Nanobody design against a putative acyl-CoA-binding protein

The target was a putative acyl-CoA-binding protein from Neoptera.

Target sequence: MHVITLKEKFRWAAENVKNLKEKPNEDELLEIYALYKQAEFGDCNNPQPNFLDFIGIAKWLSWNSKKGLPSENAMEEYIKHTEAIVKKYGLKE

Starting nanobody, numbered sequentially along the chain: EVQLVESGGGLVQAGGSLRLSCVASGITFSDSFVAWYRQPPGNERDWVATILHSRLYYADSVKGRFTVSRDNAKNTLYLQMNSLEPEDTATYYCWDAKNRIWGQGTLVTVSS

Computed backbone of the complex, before any changes:
Amino acid sequence: MHVITLKEKFRWAAENVKNLKEKPNEDELLEIYALYKQAEFGDCNNPQPNFLDFIGIAKWLSWNSKKGLPSENAMEEYIKHTEAIVKKYGLKE
Amino acid sequence: EVQLVESGGGLVQAGGSLRLSCVASGITFSDSFVAWYRQPPGNERDWVATILHSRLYYADSVKGRFTVSRDNAKNTLYLQMNSLEPEDTATYYCWDAKNRIWGQGTLVTVSS
């Protein structure tokens, strides 16, 4: 009997967000981006991007806001948010 | 025409509070990346705070003292500044990333 691990649920959640019927809003995308980066790479150590790089700043701010969140907790939050996103937007058939 | 107008600046003593406003026309803040920047006398423009959709972000130098917010009904962005220090003296600018425009600025002077 195979028990599904946290890492397997995390990877499955990441695949599901690629197959949504509609694109999530930017808040939803930034949140799951930040949690994914925190889960995979830990705390953001990159310097803040140039203030004219708006997409880069948004990503940096989002990831940096997760500083101190342990990887397993980031995976759990990622799964929670992606499940809500899948419920809201639906998966492609 | 897209226009941002800041107001609410003035002279305040250290430890005091001030609330800045930025009124937008030609856009709505509800779908914009908007921020406050400040330019101290003789220095470069520094980032202060950002609203990105529903998320709020602050520079380390102002965390816990400044609060950014908005009122969609008035199409207005606010910066509440508490526990002001002389180092907060600057011209404060509202920035809209979508249209790449600045306001004209409002001067805040904090005296000791």
């Amino acid at each position: 009997m195979h028990v599904i691990t946290l890492k397997e649920k995390f990877r499955w959640a990441a695949e599901n967000v690629k197959n949504l019927k509609e694109k999530p809003n930017e808040d939803e995308l930034l949140e799951i981006y930040a949690l994914y980066k925190q889960a995979e790479f830990g705390d953001c150590n990159n310097p803040q991007p140039n203030f004219l790089d708006f997409i880069g700043i948004a990503k940096w701010l989002s990831w940096n806001s997760k500083k101190g969140l342990p990887s397993e907790n980031a995976m759990e939050e990622y799964i929670k948010h992606t499940e809500a996103i899948v419920k809201k937007y639906g998966l492609k058939e | 025409e897209v226009q941002l107008v800041e107001s609410g600046g003035g002279l305040v003593q250290a430890g005091g509070s001030l609330r800045l406003s930025c009124v937008a026309s030609g856009i709505t803040f509800s779908d914009s990346f908007v921020a406050w920047y400040r330019q101290p006398p003789g220095n470069e423009r520094d980032w202060v705070a950002t609203i990105l959709h529903s998320r709020l972000y602050y520079a380390d130098s102002v965390k816990g003292r400044f609060t950014v917010s908005r009122d969609n009904a008035k199409n207005t962005l606010y910066l509440q500044m508490n526990s002001l220090e002389p180092e907060d003296t600057a011209t404060y600018y509202c920035w809209d990333a979508k249209n790449r425009i600045w306001g004209q600025g409002t001067l805040v002077t904090v005296s000791s």

All structures and binding effects described here were computed, and none was measured.

Step 1. F33N/S54D/R55H changed the binder's Phe33 in CDR1 and its Ser54 and Arg55 in CDR2. The starting design could not be placed reliably on the target, so these residues had no assignable partners. The predicted outcome for engagement of the target was a loss. The variant could not be placed either, leaving no contacts to explain the result, and the starting design remained the running best.

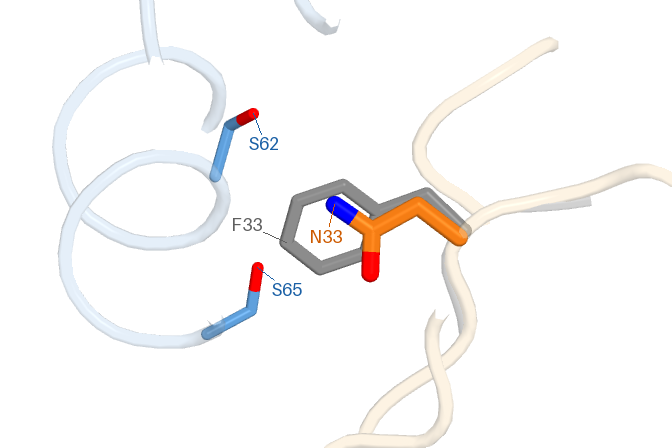
F33N, with the old binder laid onto the new pose near target Ser62 and Ser65; in close-ups the old side chain is gray, the new one orange and target residues blue. These views use one predicted model apiece and draw its polar contacts as dashes; the description keeps to bonds found in a majority of the models.

Step 2. F33L/L52E/R55S changed the binder's Phe33, Arg55 and Leu52 (CDR2), again without known partners. The predicted binding verdict was that it worsened. The position of the nanobody stayed uncertain, so no structural reason could be given, and the mutations were dropped.

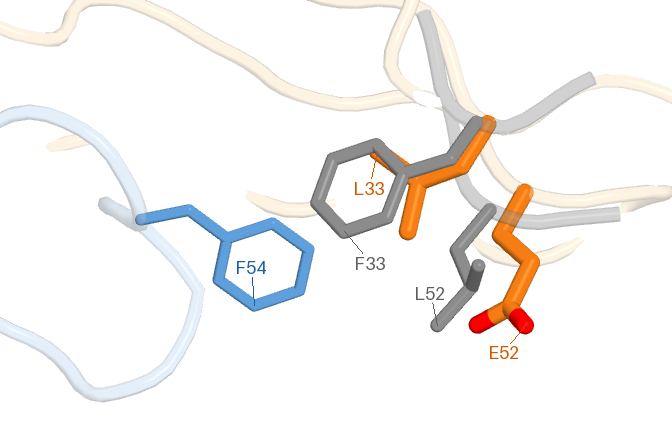
F33L and L52E near target Phe54, with the old binder laid onto the new pose.

Step 3. H53Y replaced the binder's His53, a CDR2 residue with no established contacts. According to the structural model, it increased binding to the target. The nanobody now took up a well-defined position, with Tyr53 against target Glu26 and Leu30. The larger, less polar ring probably covered the leucine and the carbon stem of the glutamate better than histidine could. This variant became the running best.

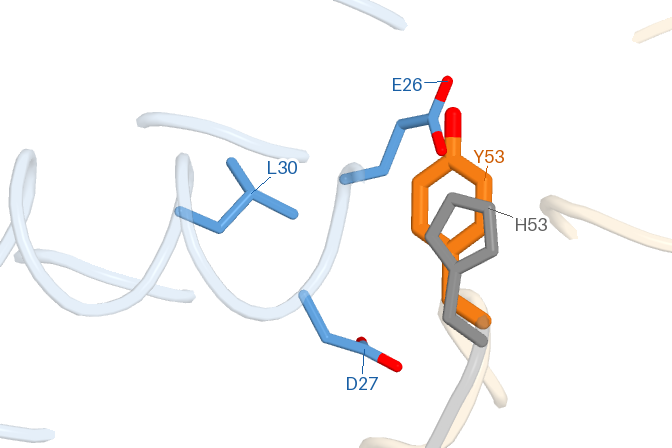
H53Y with target Glu26, Asp27 and Leu30.

Step 4. F33I/S54T/R55K altered three contacting binder residues. Phe33 had rested on target Phe54 and Ile57, and Ser54 had hydrogen-bonded to target Asp27 through both backbone and side chain. Arg55 had formed salt bridges with target Asp27 and Glu31 and a hydrogen bond to the Asp27 backbone. The variant showed essentially unchanged predicted binding. Ile33 met target Phe54 and Ala58, Thr54 only grazed Asp27, and Lys55 kept the Glu31 salt bridge. New contacts, including binder Trp47 against target Trp60, may have offset the lost polar ones. The running best was retained.

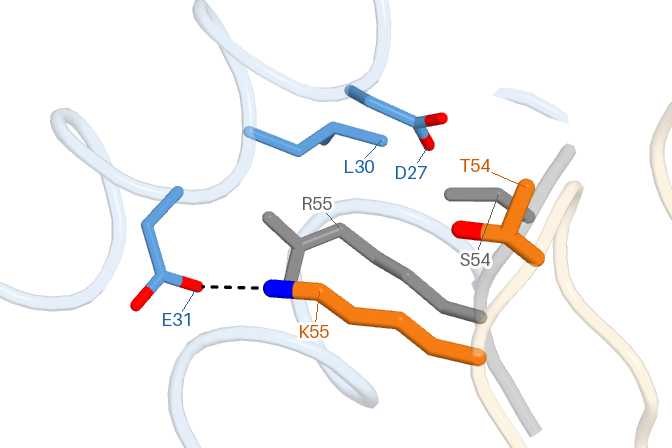
R55K and S54T with target Asp27, Leu30 and Glu31.

Step 5. F33Q/T50A/Y53I replaced binder Phe33, which lay against target Phe54 and Ile57, Thr50 in CDR2, which touched target Leu61, and Tyr53, which covered target Glu26 and Leu30. The computed outcome for target engagement was a large loss. No dependable arrangement of the complex remained. Removing two rings and shortening the threonine plausibly stripped away too much nonpolar contact, though no single mutation could be blamed. None was kept.

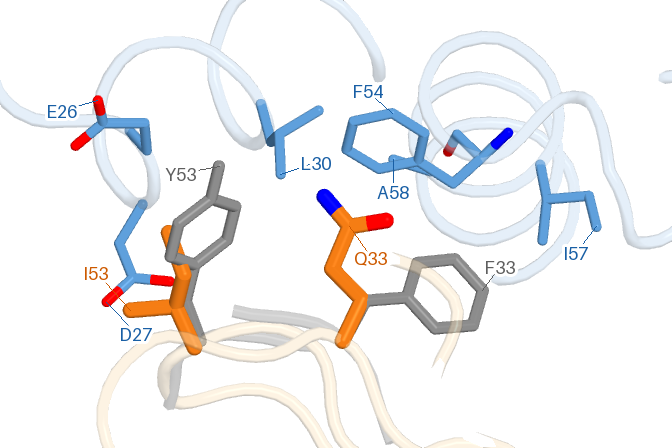
F33Q and Y53I, with the variant laid onto the earlier pose, near target Glu26, Leu30, Phe54 and Ile57.

Step 6. F33I/Y53R/S54H changed the same two binder rings, over target Phe54/Ile57 and Glu26/Leu30, along with Ser54, the hydrogen-bond partner of target Asp27. The verdict on predicted binding was that it worsened greatly. The model could no longer settle on a placement, and the variant was discarded. Ile33 had been tolerated in the combination of step 4, which cast more suspicion on positions 53 and 54.

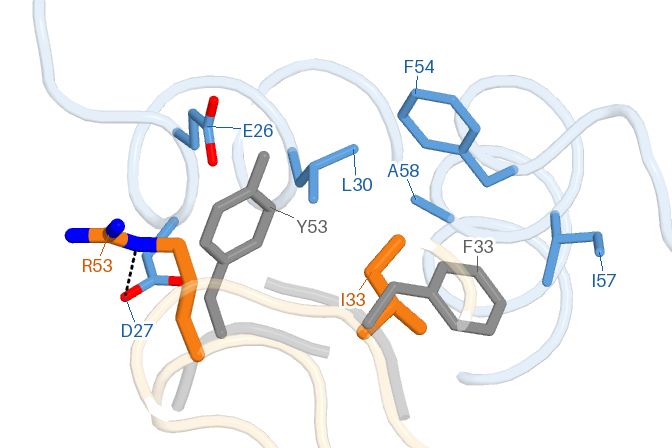
Y53R and F33I with target Glu26, Asp27, Leu30, Phe54, Ile57 and Ala58.

Step 7. Y53R alone exchanged the binder ring lying on target Glu26 and Leu30 for a positively charged chain. According to the model, it sharply decreased binding. The defined pose vanished, so this mutation could have been enough to account for step 6. Although acidic target residues were close by, the site seemed to need a broad, flat surface more than an opposite charge. Tyr53 stayed.

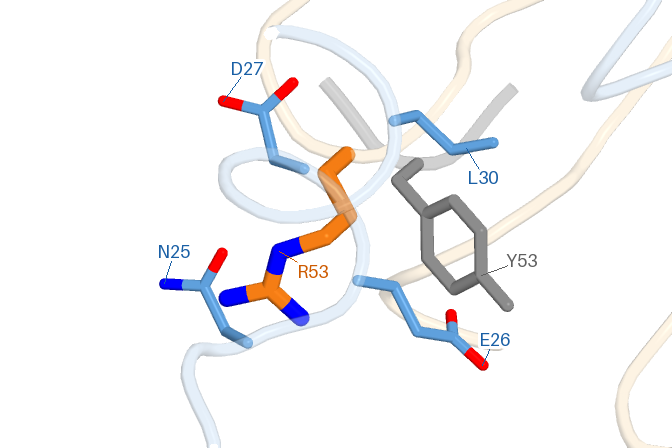
Y53R with target Asn25, Glu26, Asp27 and Leu30.

Step 8. L52F/Y53N/R55K changed binder Leu52, which touched target Leu30 and Ala58, Tyr53, which lay on target Glu26 and Leu30, and Arg55, which paired with target Asp27 and Glu31. The variant showed far poorer predicted binding. It had no reliable placement and was set aside. Losing the ring at 53 was a likely cause, but extra bulk at 52 could also have contributed.

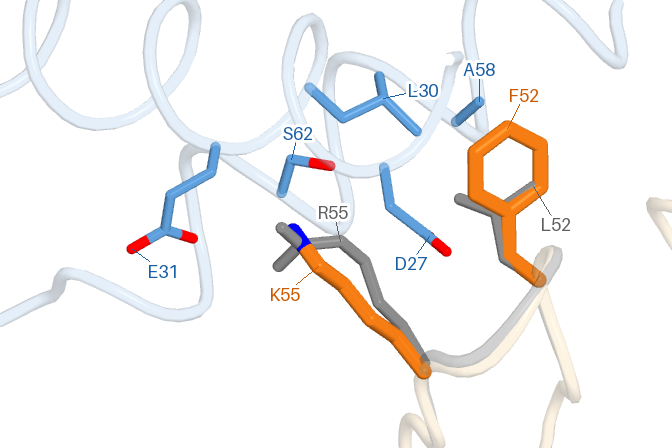
L52F and R55K, with the variant laid onto the earlier pose, near target Asp27, Leu30, Glu31, Ala58 and Ser62.

Step 9. S54P replaced the binder serine that made two hydrogen bonds to target Asp27. The modelled outcome for engagement of the target was a severe loss. The complex again became ill-defined. Proline has neither a hydroxyl nor a backbone NH to donate to a carboxylate, and it may also have distorted CDR2. Ser54 was retained.

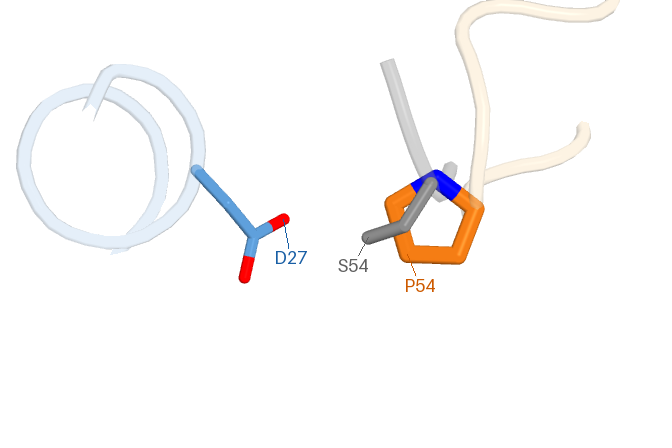
S54P with target Asp27.

Step 10. T50S removed a methyl group from binder Thr50, which sat against target Leu61. The computed binding verdict was that it worsened. Ser50 scarcely reached the leucine, suggesting that the methyl had supplied useful nonpolar contact. The running best kept its threonine.

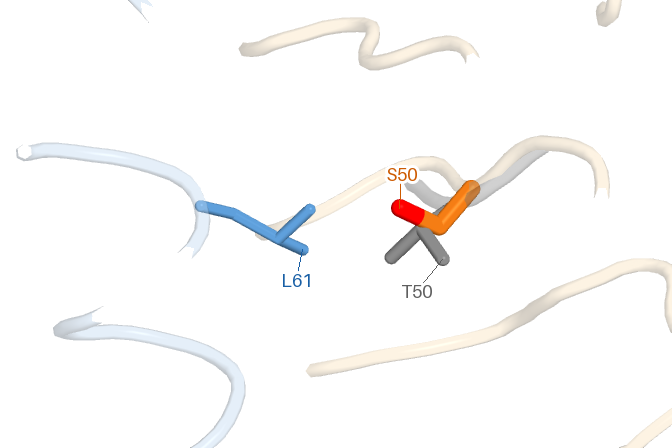
T50S with target Leu61.

Step 11. F33M/V34N/R55K changed binder Phe33, on target Phe54 and Ile57, Val34 in CDR1, which had no lasting target contact, and Arg55, paired with target Asp27 and Glu31. According to the structural model, the combination increased binding. Met33 reached target Phe54, Ile57 and also Ala58, Asn34 made no steady contact, and Lys55 bridged to Glu31 alone. Binder Trp47 and Arg100 gained contacts with target Trp60 and Leu52 respectively, while the binder's own Leu52 left target Leu30. Flexible methionine may have fitted the hydrophobic patch better, but its effect was not isolated. All three mutations entered the running best.

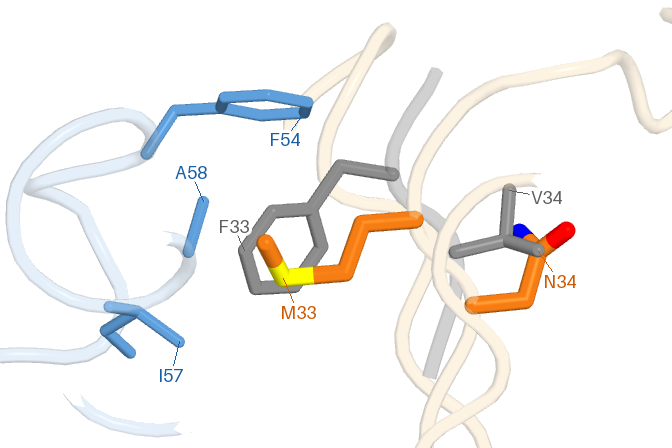
F33M and V34N with target Phe54, Ile57 and Ala58.

Step 12. L52F enlarged binder Leu52, which at this point touched target Ala58. The variant showed much poorer predicted binding. Phe52 reached target Phe54 as well as Ala58, but binder Tyr53, Tyr57 and Trp95 lost their contacts with target Leu30, Ser62 and Leu52 respectively. The ring was probably too bulky and shifted the surrounding interface, so one added contact cost several others. The leucine was kept.

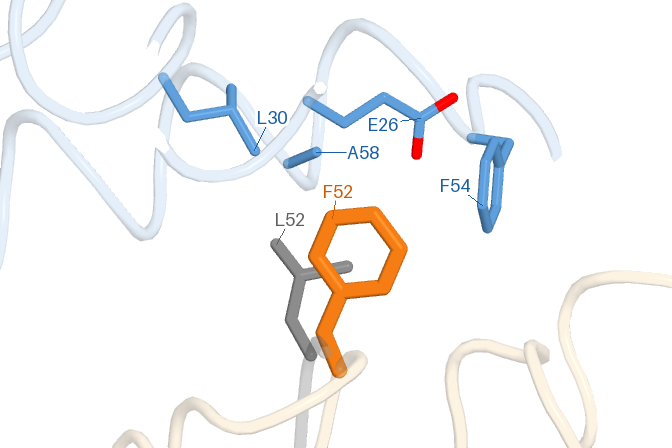
L52F with target Glu26, Leu30, Phe54 and Ala58.

Step 13. S54D put a carboxylate in place of the binder hydroxyl that hydrogen-bonded to target Asp27. The predicted outcome for target engagement was a large loss. Asp54 sat close to Asp27, where the two negative charges likely repelled each other. Binder Tyr53 also parted from target Leu30, and binder Trp95 from target Leu52. The mutation was rejected.

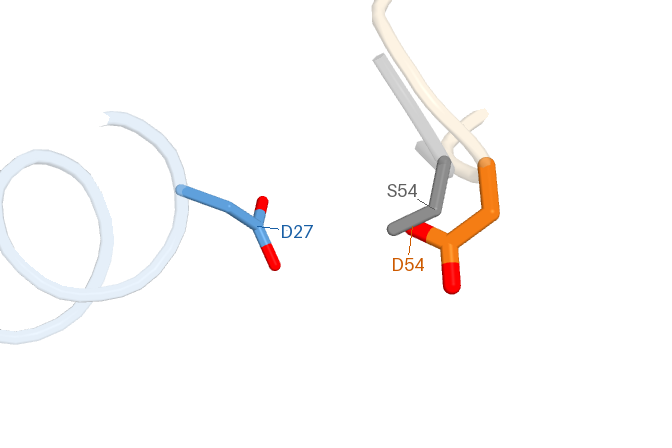
S54D with target Asp27.

Step 14. Y57L replaced binder Tyr57 in CDR2, which spanned target Leu61, Ser62 and Ser65. The verdict on modelled binding was that it worsened markedly. The variant could not be positioned with confidence. Leucine presumably lacked the reach and flat face needed to cover this stretch of helix, and Tyr57 stayed.

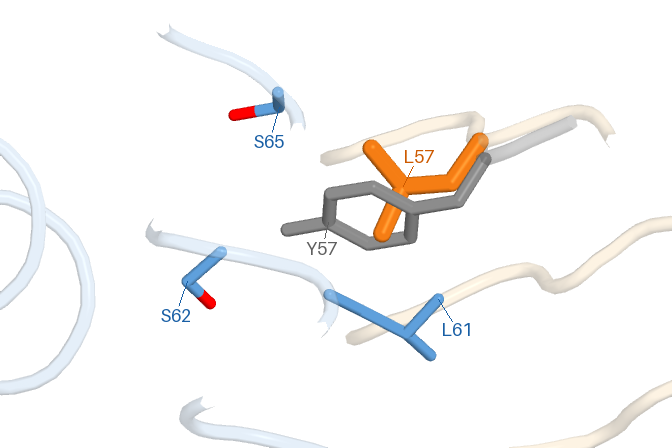
Y57L with target Leu61, Ser62 and Ser65.

Step 15. Y53F/A97G/R100K trimmed binder Tyr53, then touching target Glu26, Asp27 and Leu30, and two CDR3 residues, Ala97 on target Phe54 and Arg100 on target Leu52. According to the model, the set decreased binding. Phe53 kept Glu26 and Asp27 but lost Leu30, Gly97 hardly met Phe54, and Lys100 still touched Leu52. Binder Trp95 traded target Leu52 for Ile57. Thinner hydrophobic contact was a plausible cause, though the mutations could not be separated. None was carried forward.

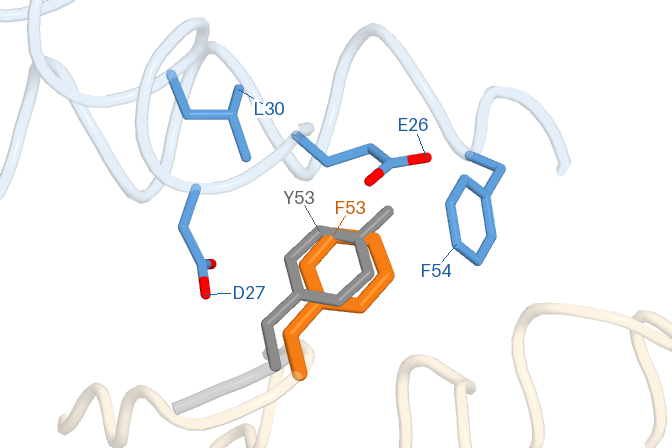
Y53F with target Glu26, Asp27, Leu30 and Phe54.

Step 16. K98G removed the side chain of binder Lys98, a CDR3 residue with no persistent target contact. The variant showed better predicted binding. Gly98 made no steady contact either, but binder Ser32 now met target Phe54 and binder Leu52 regained target Leu30, while binder Arg100 drew back from target Leu52. The effect was probably indirect, perhaps because glycine let the loop relax. This became the running best.

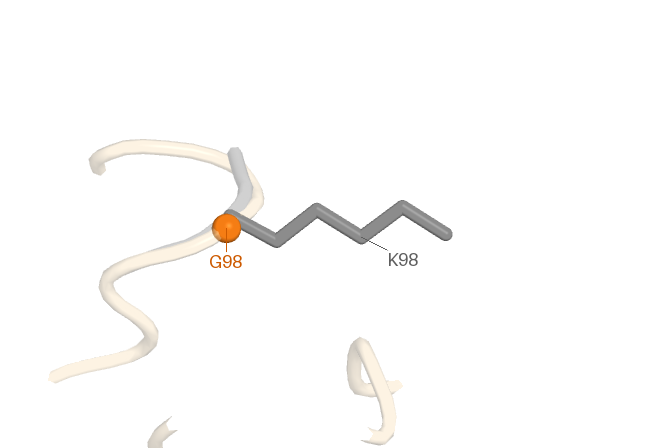
K98G, with no target residue close enough to be drawn.

Step 17. T28S/D31K/L56I changed binder Thr28 and Asp31 in CDR1 and Leu56 in CDR2, none of which steadily touched the target. The computed outcome for engagement was an improvement. The new residues also stayed clear, but binder Ser54 recovered its backbone hydrogen bond to target Asp27, and binder Trp47 lost target Trp60. Subtle loop adjustment or a more positive charge near the acidic patch might have helped, but the contacts did not settle the cause. All three joined the running best.

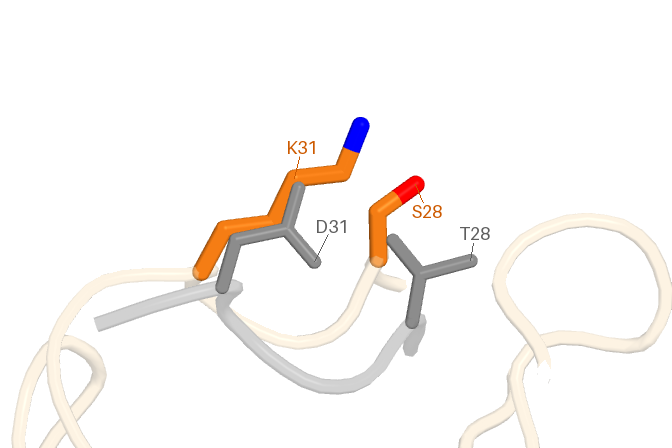
T28S and D31K, with no target residue close enough to be drawn.

Step 18. R100Q neutralized binder Arg100, which by now only brushed target Leu52. The predicted binding verdict was that it worsened greatly. Gln100 had no lasting target contact, but losing so faint a touch did not explain so large an effect. The arginine may have mattered through its charge or by supporting CDR3, and it was retained.

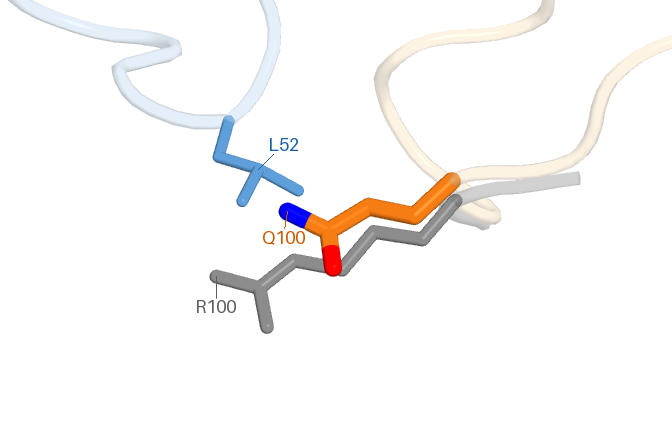
R100Q with target Leu52.

Step 19. S54L substituted a hydrophobic side chain for binder Ser54, which again made both hydrogen bonds to target Asp27. According to the structural model, it strongly decreased binding. Leu54 made only glancing contact with Asp27, and although binder Tyr53 gained a contact there, binder Met33 lost target Ala58. A bulky group unable to donate a hydrogen bond was probably a poor neighbour for the carboxylate. Ser54 stayed.

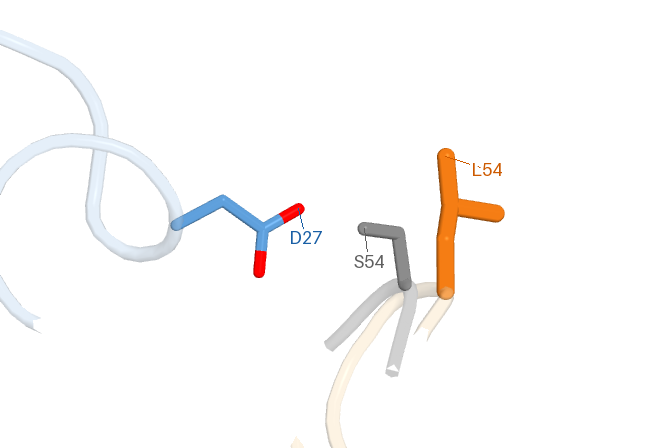
S54L with target Asp27.

The best design overall was the one from step 17, carrying T28S/D31K/F33M/V34N/H53Y/R55K/L56I/K98G. It had a confidently modelled interface and far better predicted binding than the start.

Final sequence: EVQLVESGGGLVQAGGSLRLSCVASGISFSKSMNAWYRQPPGNERDWVATILYSKIYYADSVKGRFTVSRDNAKNTLYLQMNSLEPEDTATYYCWDAGNRIWGQGTLVTVSS

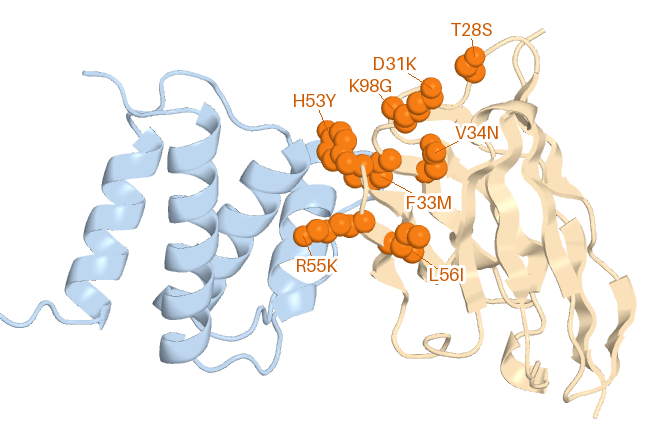
The whole final complex, with the target pale blue, the binder pale orange and side chains that differ from the start as orange spheres.

The predictions favored a binder that covered the target's hydrophobic surface with well-sized side chains. Target Phe54 was central, contacted by binder Ser32, Met33, Tyr53 and Ala97, and Met33 extended to target Ile57 and Ala58. Binder Leu52 lay against target Leu30 and Ala58. Target Leu61 was met by binder Thr50, Tyr57 and framework Trp47, which also touched target Gln48. Binder Trp95 covered target Phe51 and Leu52, with framework Trp102 also on Phe51, although no tryptophan was mutated to test its role.

At the target's acidic patch, the predictions favored tyrosine at binder position 53 over Glu26 and Leu30, a small hydrogen-bond donor at 54 facing Asp27, and a positive residue at 55 paired with Glu31. Serine suited position 54, with threonine tolerated in one combination, and both lysine and arginine formed the salt bridge from 55.

The predictions argued against acidic, bulky or proline residues at binder position 54, phenylalanine at 52, giving up the tyrosine at 53 or 57, and removing the methyl at 50. They also favored Gly98 and Arg100, so residues with little or no direct contact could not be assumed free to change.